Designing a minibinder for a DinB-like protein

How can a small helical protein complement a surface that mixes greasy side chains, histidines and charged groups? Covering nonpolar atoms is generally favorable, but polar atoms stripped of water need new partners. The target that poses this problem is a DinB-like domain-containing protein from Flavobacteriaceae. Every structure and outcome here is computed, and none is measured.

Target sequence: MVFKTDELINELTTYVNSHIQYAEKLKGFNETELLKKKNEKSWSAIECLEHLNLYAQFYNKEIRKRIDNSKYFKSTVFKSGYLGNKSAVSMLPKKDMDTMNTFKSKNPIYSELDAATVLNKFIKLQKELVELLEKSKEIDLTKTKTAITLPLLKFRLGDTLRFVIYHNERHIQQAKKALK

Starting binder, 70 residues with two helices: DDDDDDDEDIELVKKAKKILKKEYDEFLSSSSSSSSDQSDFARYYSEFELREALAILDRLLRSLREDRRQ

The predicted pose of the binder on its target:
Amino acid sequence: MVFKTDELINELTTYVNSHIQYAEKLKGFNETELLKKKNEKSWSAIECLEHLNLYAQFYNKEIRKRIDNSKYFKSTVFKSGYLGNKSAVSMLPKKDMDTMNTFKSKNPIYSELDAATVLNKFIKLQKELVELLEKSKEIDLTKTKTAITLPLLKFRLGDTLRFVIYHNERHIQQAKKALK
Amino acid sequence: DDDDDDDEDIELVKKAKKILKKEYDEFLSSSSSSSSDQSDFARYYSEFELREALAILDRLLRSLREDRRQ
Repeated sequence: MVFKTDELINELTTYVNSHIQYAEKLKGFNETELLKKKNEKSWSAIECLEHLNLYAQFYNKEIRKRIDNSKYFKSTVFKSGYLGNKSAVSMLPKKDMDTMNTFKSKNPIYSELDAATVLNKFIKLQKELVELLEKSKEIDLTKTKTAITLPLLKFRLGDTLRFVIYHNERHIQQAKKALK
Repeated sequence: DDDDDDDEDIELVKKAKKILKKEYDEFLSSSSSSSSDQSDFARYYSEFELREALAILDRLLRSLREDRRQ
């Protein structure tokens, strides 16, 4: 699959900005609501965001490192990799939204989450991701590769950005459902 | 030409799954015990995160095998 680089980056930036706006809105909710779980197999809204904070801490560092060290100048197209594309698309809340996969294990292992701390951290990390999206325009998204949170796998940077941001969207939708 | 990439991709995903499955099994066998001596990877990934990663790899492997059958 081939993307126009500018269109892809603009689409991804729109996702991240909407996630930041949603987290800002959550600051107006009381902490009890944000920590409430509908059942023992579900996540609270704050647990969803803290899970995303863990991903962002890894990916922001890896993405920044690979952008800063890339010797490949920008291209007008991004050529998606086969594994990267399959992995990224599987994160989007589409048909999979009807079968929300909540594991039976107790989750997360983070005891005692402070809602304000989680929200502020999320907003800070996602604002950094917006900055990284802007910087990524200057380098080749196809030839620049990153590690991911799965062992041994490396994605083309364009697919890493898609994977991370679609994964964010998936758990933002989960957080929204937890508050209904 | 994509078959060669698919074969390499299947082997890579299988190796990644084996690594995570070993970590998951070790996590379960040390359940309720102190995890303070576990690797930074295990401390970073709860049981849930490990199962999520394994589910991603299983779905990916199934998708790759389906593509090879067409």

Each trial modifies the running best, initially this binder, and is compared with it. All substitutions are in the binder, and target residues are identified as such.

1. What does A16->N + S46->N do, given that A16 in helix 1 grazes target P151 and L152, while S46 in helix 2 has no lasting contact? The pair is expected to hurt. N16 hydrogen-bonds to the backbone of target P151 and presses on that loop, and N46 stays free. Asparagine may be too bulky there, though its effect is not isolated.

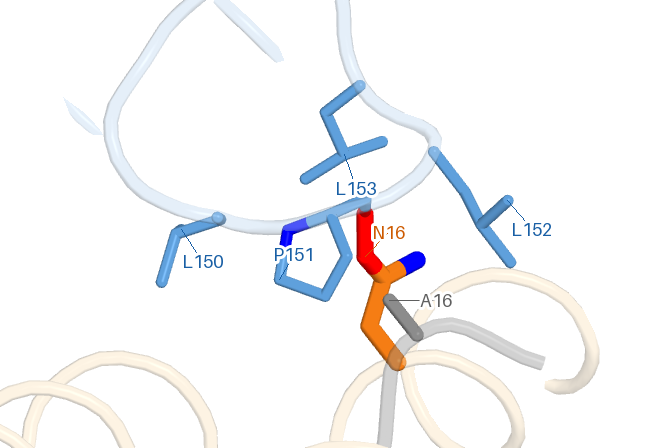
A16->N beside target L150 to L153, with the old side chain gray, the new one orange and target residues blue. These views use one predicted model apiece and draw its polar contacts as dashes; the text goes by what most predictions agree on, which may be fewer bonds.

2. How does A16->K + E47->R fare, changing the same lightly touching alanine and a helix 2 glutamate with no target partner? It comes out far behind in the prediction, with no reliable placement on the target. A long, charged lysine plausibly fits poorly against the nonpolar loop.

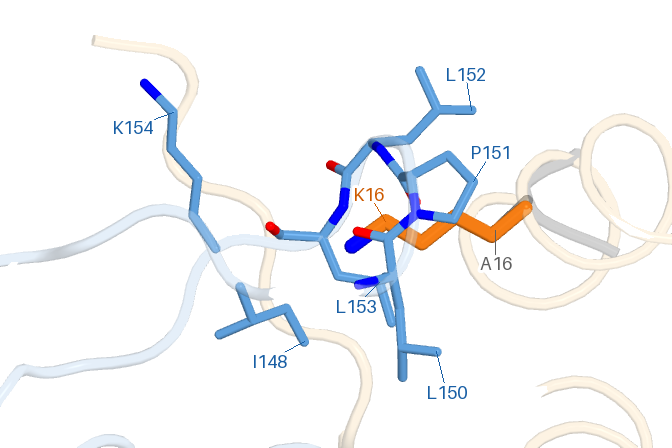
A16->K laid onto the earlier pose, near target L150 to K154.

3. In helix 2, E49 hydrogen-bonds to target H51, while E52 and A53 brush target F103 and L150, respectively. What follows from E49->R + E52->M + A53->R? The prediction is essentially unchanged. R49 loses contact, M52 lies against target H51 and M100, and R53 meets target L150 and hydrogen-bonds to the T149 backbone. Gains and losses may cancel.

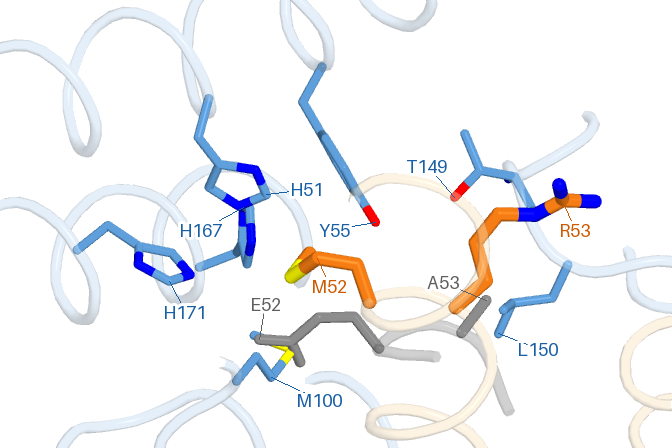
E52->M + A53->R with target H51, M100, T149 and L150.

4. Neither S39 nor Y44 in helix 2 steadily touches the target, so what comes of S39->M + Y44->R? The variant is expected to be a stronger binder and becomes the running best. Neither new side chain finds a steady partner, so contacts do not explain the gain.

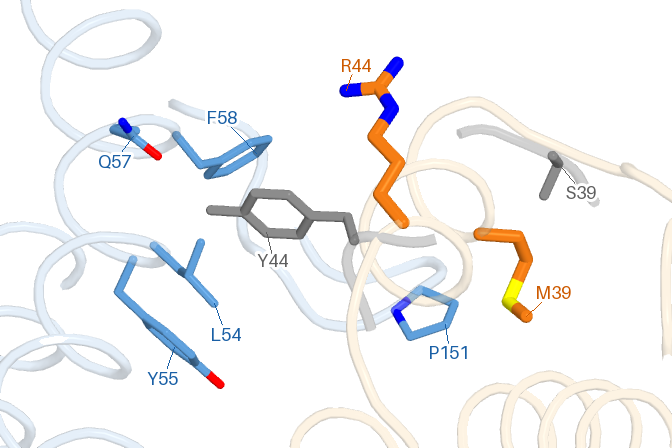
S39->M + Y44->R with target L54, Y55, Q57 and F58.

5. What about D9->S + Q38->K, where D9 in helix 1 rests on target Y82 and L83, and Q38 in helix 2 is unengaged? The prediction is about level, and neither substitution is kept. S9 retains both neighbors and K38 has none, suggesting that position 9 does not need its charge.

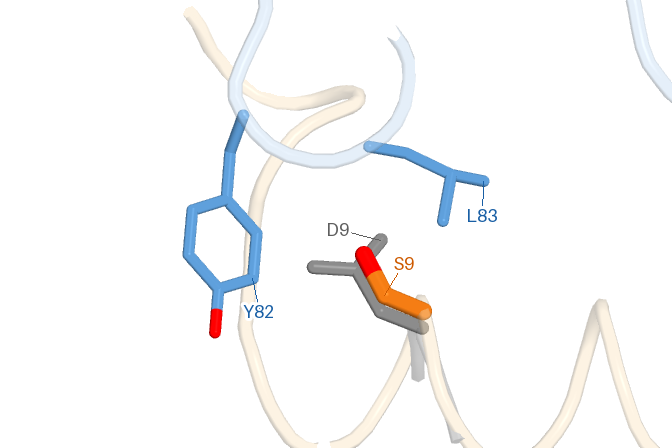
D9->S beside target Y82 and L83.

6. D6 in helix 1 lacks a partner, A16 rests on target P151, and L64 in helix 2 covers target Y82 and L83. What does D6->I + A16->S + L64->M bring? It is predicted to stabilize the complex, and all three substitutions carry forward. I6 reaches target Y82, S16 hydrogen-bonds to the target P151 backbone, and M64 keeps the leucine's partners. Added nonpolar cover and a compact hydrogen-bond donor could both contribute.

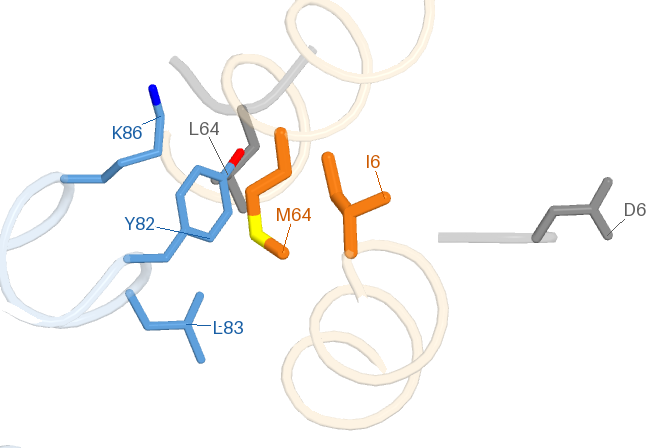
D6->I + L64->M around target Y82, L83 and K86.

7. D9 now contacts target L83, R44 skims target I109, and L60 in helix 2 leans on target K86. Where does D9->T + R44->H + L60->M land? It is predicted to make little difference and is set aside. T9 keeps its partner, H44 grazes target L54, and M60 reaches target L83, S87 and L150. Either leucine or methionine seems to suit this patch.

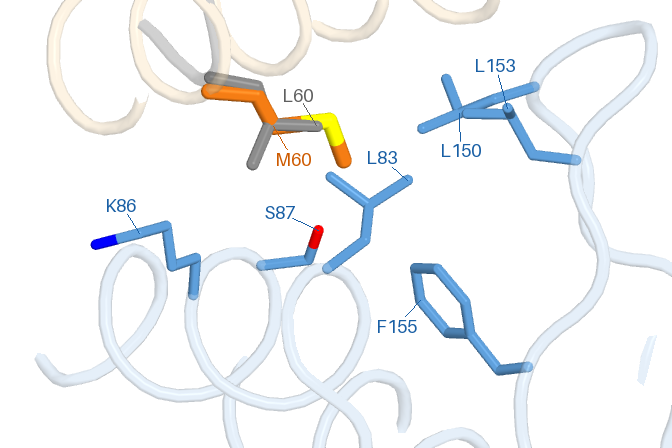
L60->M among target L83, K86, S87 and L150.

8. I19 in helix 1 sits on target P151 and L152, A53 brushes target L150, and D67 in helix 2 forms a hydrogen bond with target Y82 and a salt bridge with K86. What happens with I19->T + A53->I + D67->E? A much weaker binder is expected, with no dependable pose. Lost nonpolar surface at 19, crowding at 53 or an overlong acid at 67 could each be responsible.

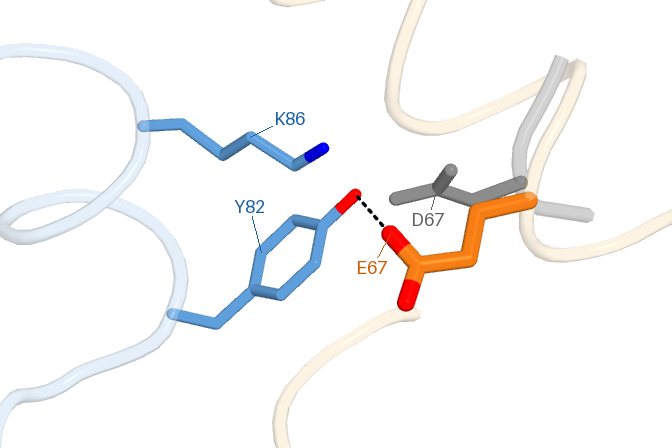
D67->E with target Y82 and K86.

9. What is the effect of D3->N + F41->L, with D3 in a loop clear of the target and F41 in helix 2 against target T149? The prediction hardly moves. N3 stays free and L41 only skims target I109, so the aromatic contact appears dispensable.

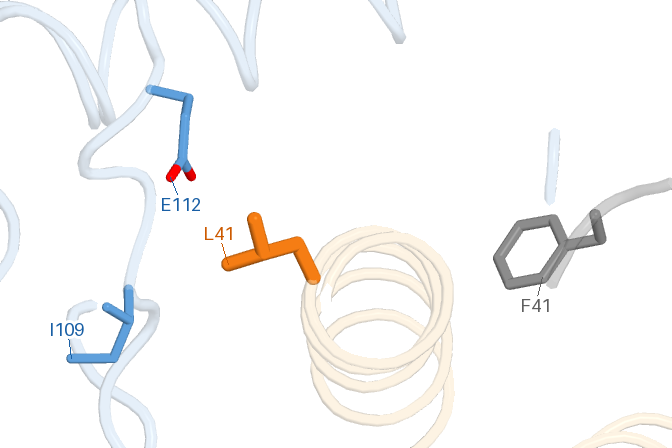
F41->L near target I109 and E112, with the old binder laid onto the new pose.

10. And F41->L + R44->Q, starting again from F41 on target T149 and R44 just reaching target I109? This also comes out even in the prediction, and the running best stands. L41 grazes target I109, while Q44 brushes target S105, N107 and P108. Such marginal contacts probably contribute little.

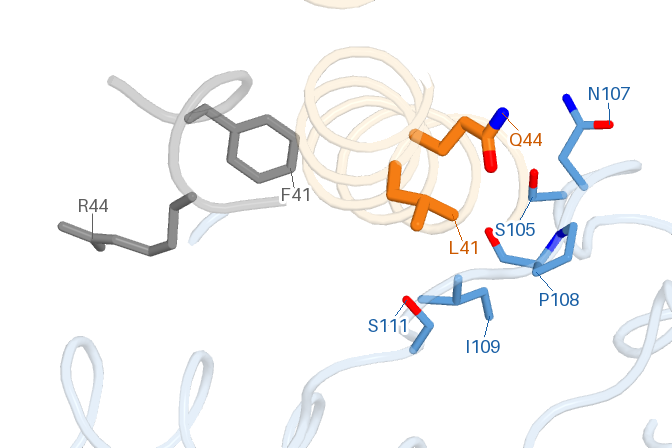
F41->L + R44->Q near target S105 and N107 to I109, with the old binder laid onto the new pose.

11. L20 in helix 1 lies against target P151, and L57 in helix 2 against target L150. How does L20->P + L57->A turn out? It is predicted to destabilize the complex greatly, leaving the binder's position uncertain. Proline tends to break helices and alanine offers little nonpolar surface, so either could undo the fit around this loop.

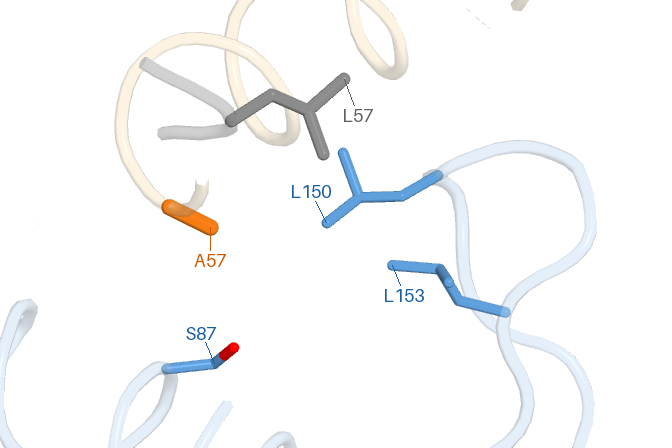
L57->A laid onto the earlier pose, near target S87, L150 and L153.

12. S46 lightly touches target N107, I109 and Y110, A53 grazes target L150, and R59 in helix 2 sits near the similarly charged target R170. What results from S46->V + A53->I + R59->H? The variant comes out behind in the prediction. V46 is unengaged, I53 meets target T149, and H59 meets target M100. The binder shifts and its F48 leaves target H51 and M100, perhaps because branched isoleucine fits awkwardly at 53.

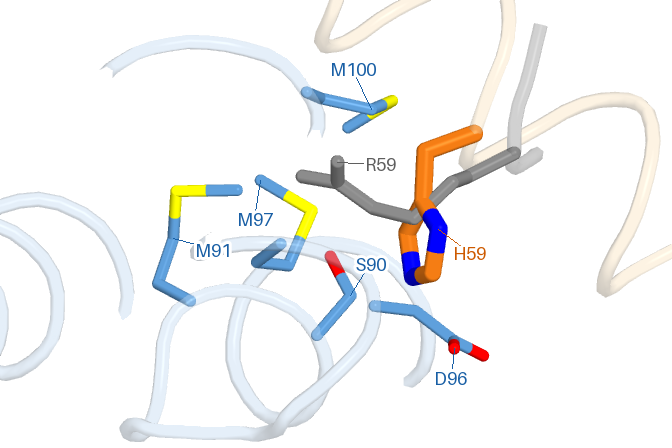
R59->H with target M91, D96, M97 and M100.

13. What does I19->M + R44->L + M64->Q do, when I19 covers target P151 and L152, R44 skims target I109, and M64 covers target Y82 and L83? It is expected to hurt badly. M19 and L44 keep the old contacts, but Q64 retains only a slight touch on target Y82. Losing nonpolar cover at 64 is a likely cause, though not isolated.

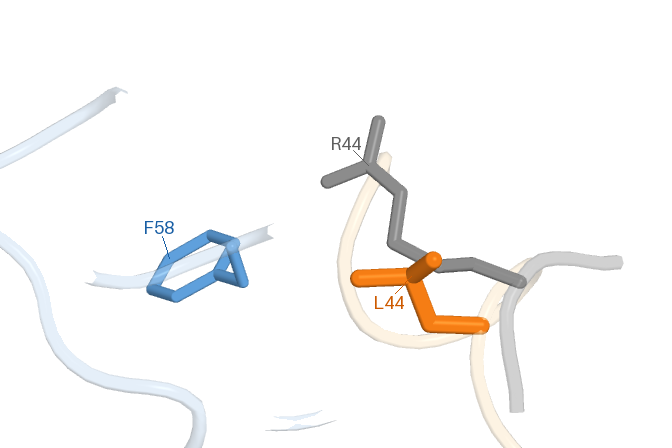
R44->L with target F58.

14. V13 in helix 1 contacts target L83, S16 bonds to the target P151 backbone, and F41 rests on target T149. How does V13->F + S16->D + F41->I compare? It falls far behind in the prediction. F13 adds target L153, D16 hydrogen-bonds to the backbone of target L152 and L153, and I41 grazes target P108. The pose shifts and binder F48 loses target H51, suggesting that larger residues on helix 1 displace the binder.

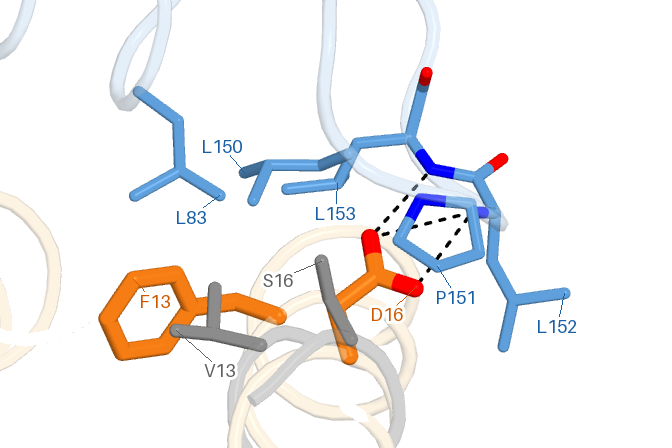
V13->F + S16->D beside target L83 and L150 to L153.

15. D9 touches target L83, and A53 brushes target L150. E49 hydrogen-bonds to target H51 and Y110 while lying against L54 and Y55. What comes of D9->I + E49->A + A53->S? The set is expected to help and becomes the running best. I9 spans target Y82 and L83, A49 rests on target Y55, and S53 lightly touches target Y55, T149 and L150. Binder F41 and Y45 gain target L113 and E50, respectively. Better nonpolar cover and one less confined charge may outweigh the lost hydrogen bonds.

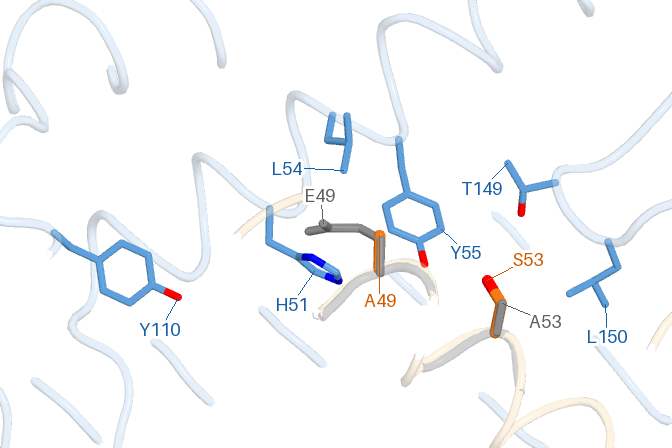
E49->A + A53->S among target H51, Y55, Y110 and L150.

16. I19 lies on target P151 and L152, and A42 in helix 2 has no partner. Nearby Y45 contacts target W43, E50 and H51 and hydrogen-bonds to the target E47 backbone. What about I19->L + A42->V + Y45->M? Predicted binding is about the same, and the set is not kept. L19 preserves its contacts, V42 stays free, and M45 holds target E50 and H51. Other sizable nonpolar residues can apparently stand in.

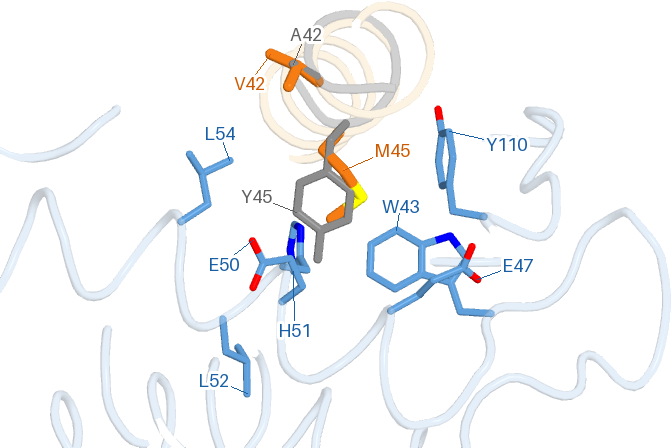
A42->V + Y45->M with target W43, E47, E50 and H51.

17. F48 in helix 2 nestles against target W43, H51 and F103, A49 against target Y55, and M64 against target Y82, L83 and K86. What does F48->K + A49->P + M64->Y yield? A weaker binder is expected. K48 touches target W43 and Y110, P49 meets target H51 and Y55, and Y64 scarcely reaches target Y82. Lost aromatic packing, a proline-strained helix and a poor fit at 64 are all possible causes.

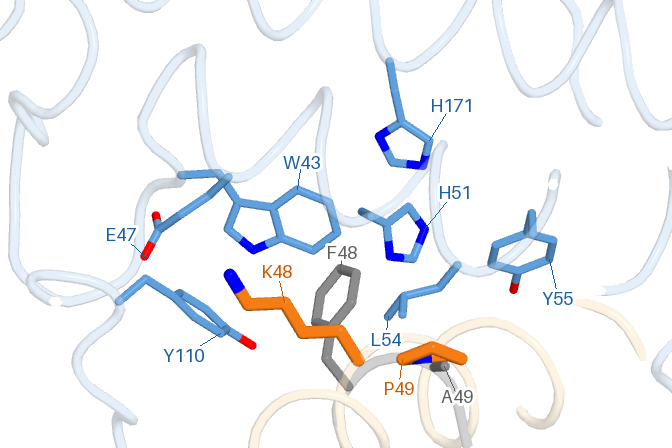
F48->K + A49->P among target W43, H51, Y55 and Y110.

18. With V13 on target L83, S16 engaging target P151 and L153, and Y45 engaging target W43, E47, E50 and H51, how does V13->F + S16->F + Y45->I fare? It is predicted to destabilize the complex severely, and no trustworthy pose emerges. Two new rings may overcrowd helix 1, although the change at 45 could also matter.

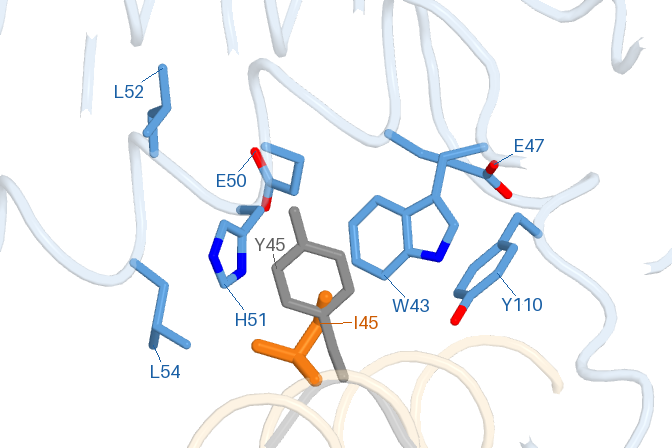
Y45->I laid onto the earlier pose, near target W43, E47, E50 and H51.

The overall best is the design from trial 15, carrying D6->I + D9->I + A16->S + S39->M + Y44->R + E49->A + A53->S + L64->M. It comes out far ahead of the start in the prediction, with a confidently modelled interface.

Final sequence: DDDDDIDEIIELVKKSKKILKKEYDEFLSSSSSSSSDQMDFARRYSEFALRESLAILDRLLRSMREDRRQ

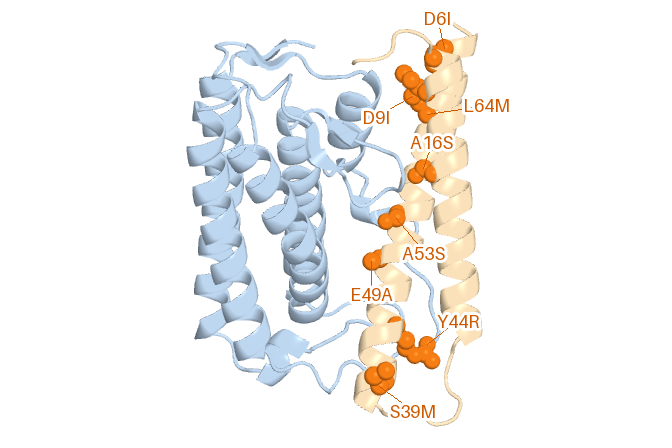
The final complex, with the target pale blue, the binder pale orange and side chains that differ from the start as orange spheres.

The predictions favor nonpolar cover on two patches: binder I6, I9, V13, L60 and M64 around target Y82 and L83, and binder L12, I19, L20 and L57 along target L150 to L153. Beside that loop they favor a small residue at 16, where serine can bond to the target backbone.

Around target H51, the favored design places aromatic Y45 and F48, a small A49, and E52, which hydrogen-bonds to target H51, Y55, H167 and H171. Binder D67 supplies a short acid for target Y82 and K86. Binder positions 41 and 44 appear more tolerant.

Because substitutions come in groups, individual preferences remain inferences. With that caution, the predictions favor avoiding bulk at 13 and 16, isoleucine at 53, proline within the helices, and polar or undersized replacements at 19, 48, 57 and 64.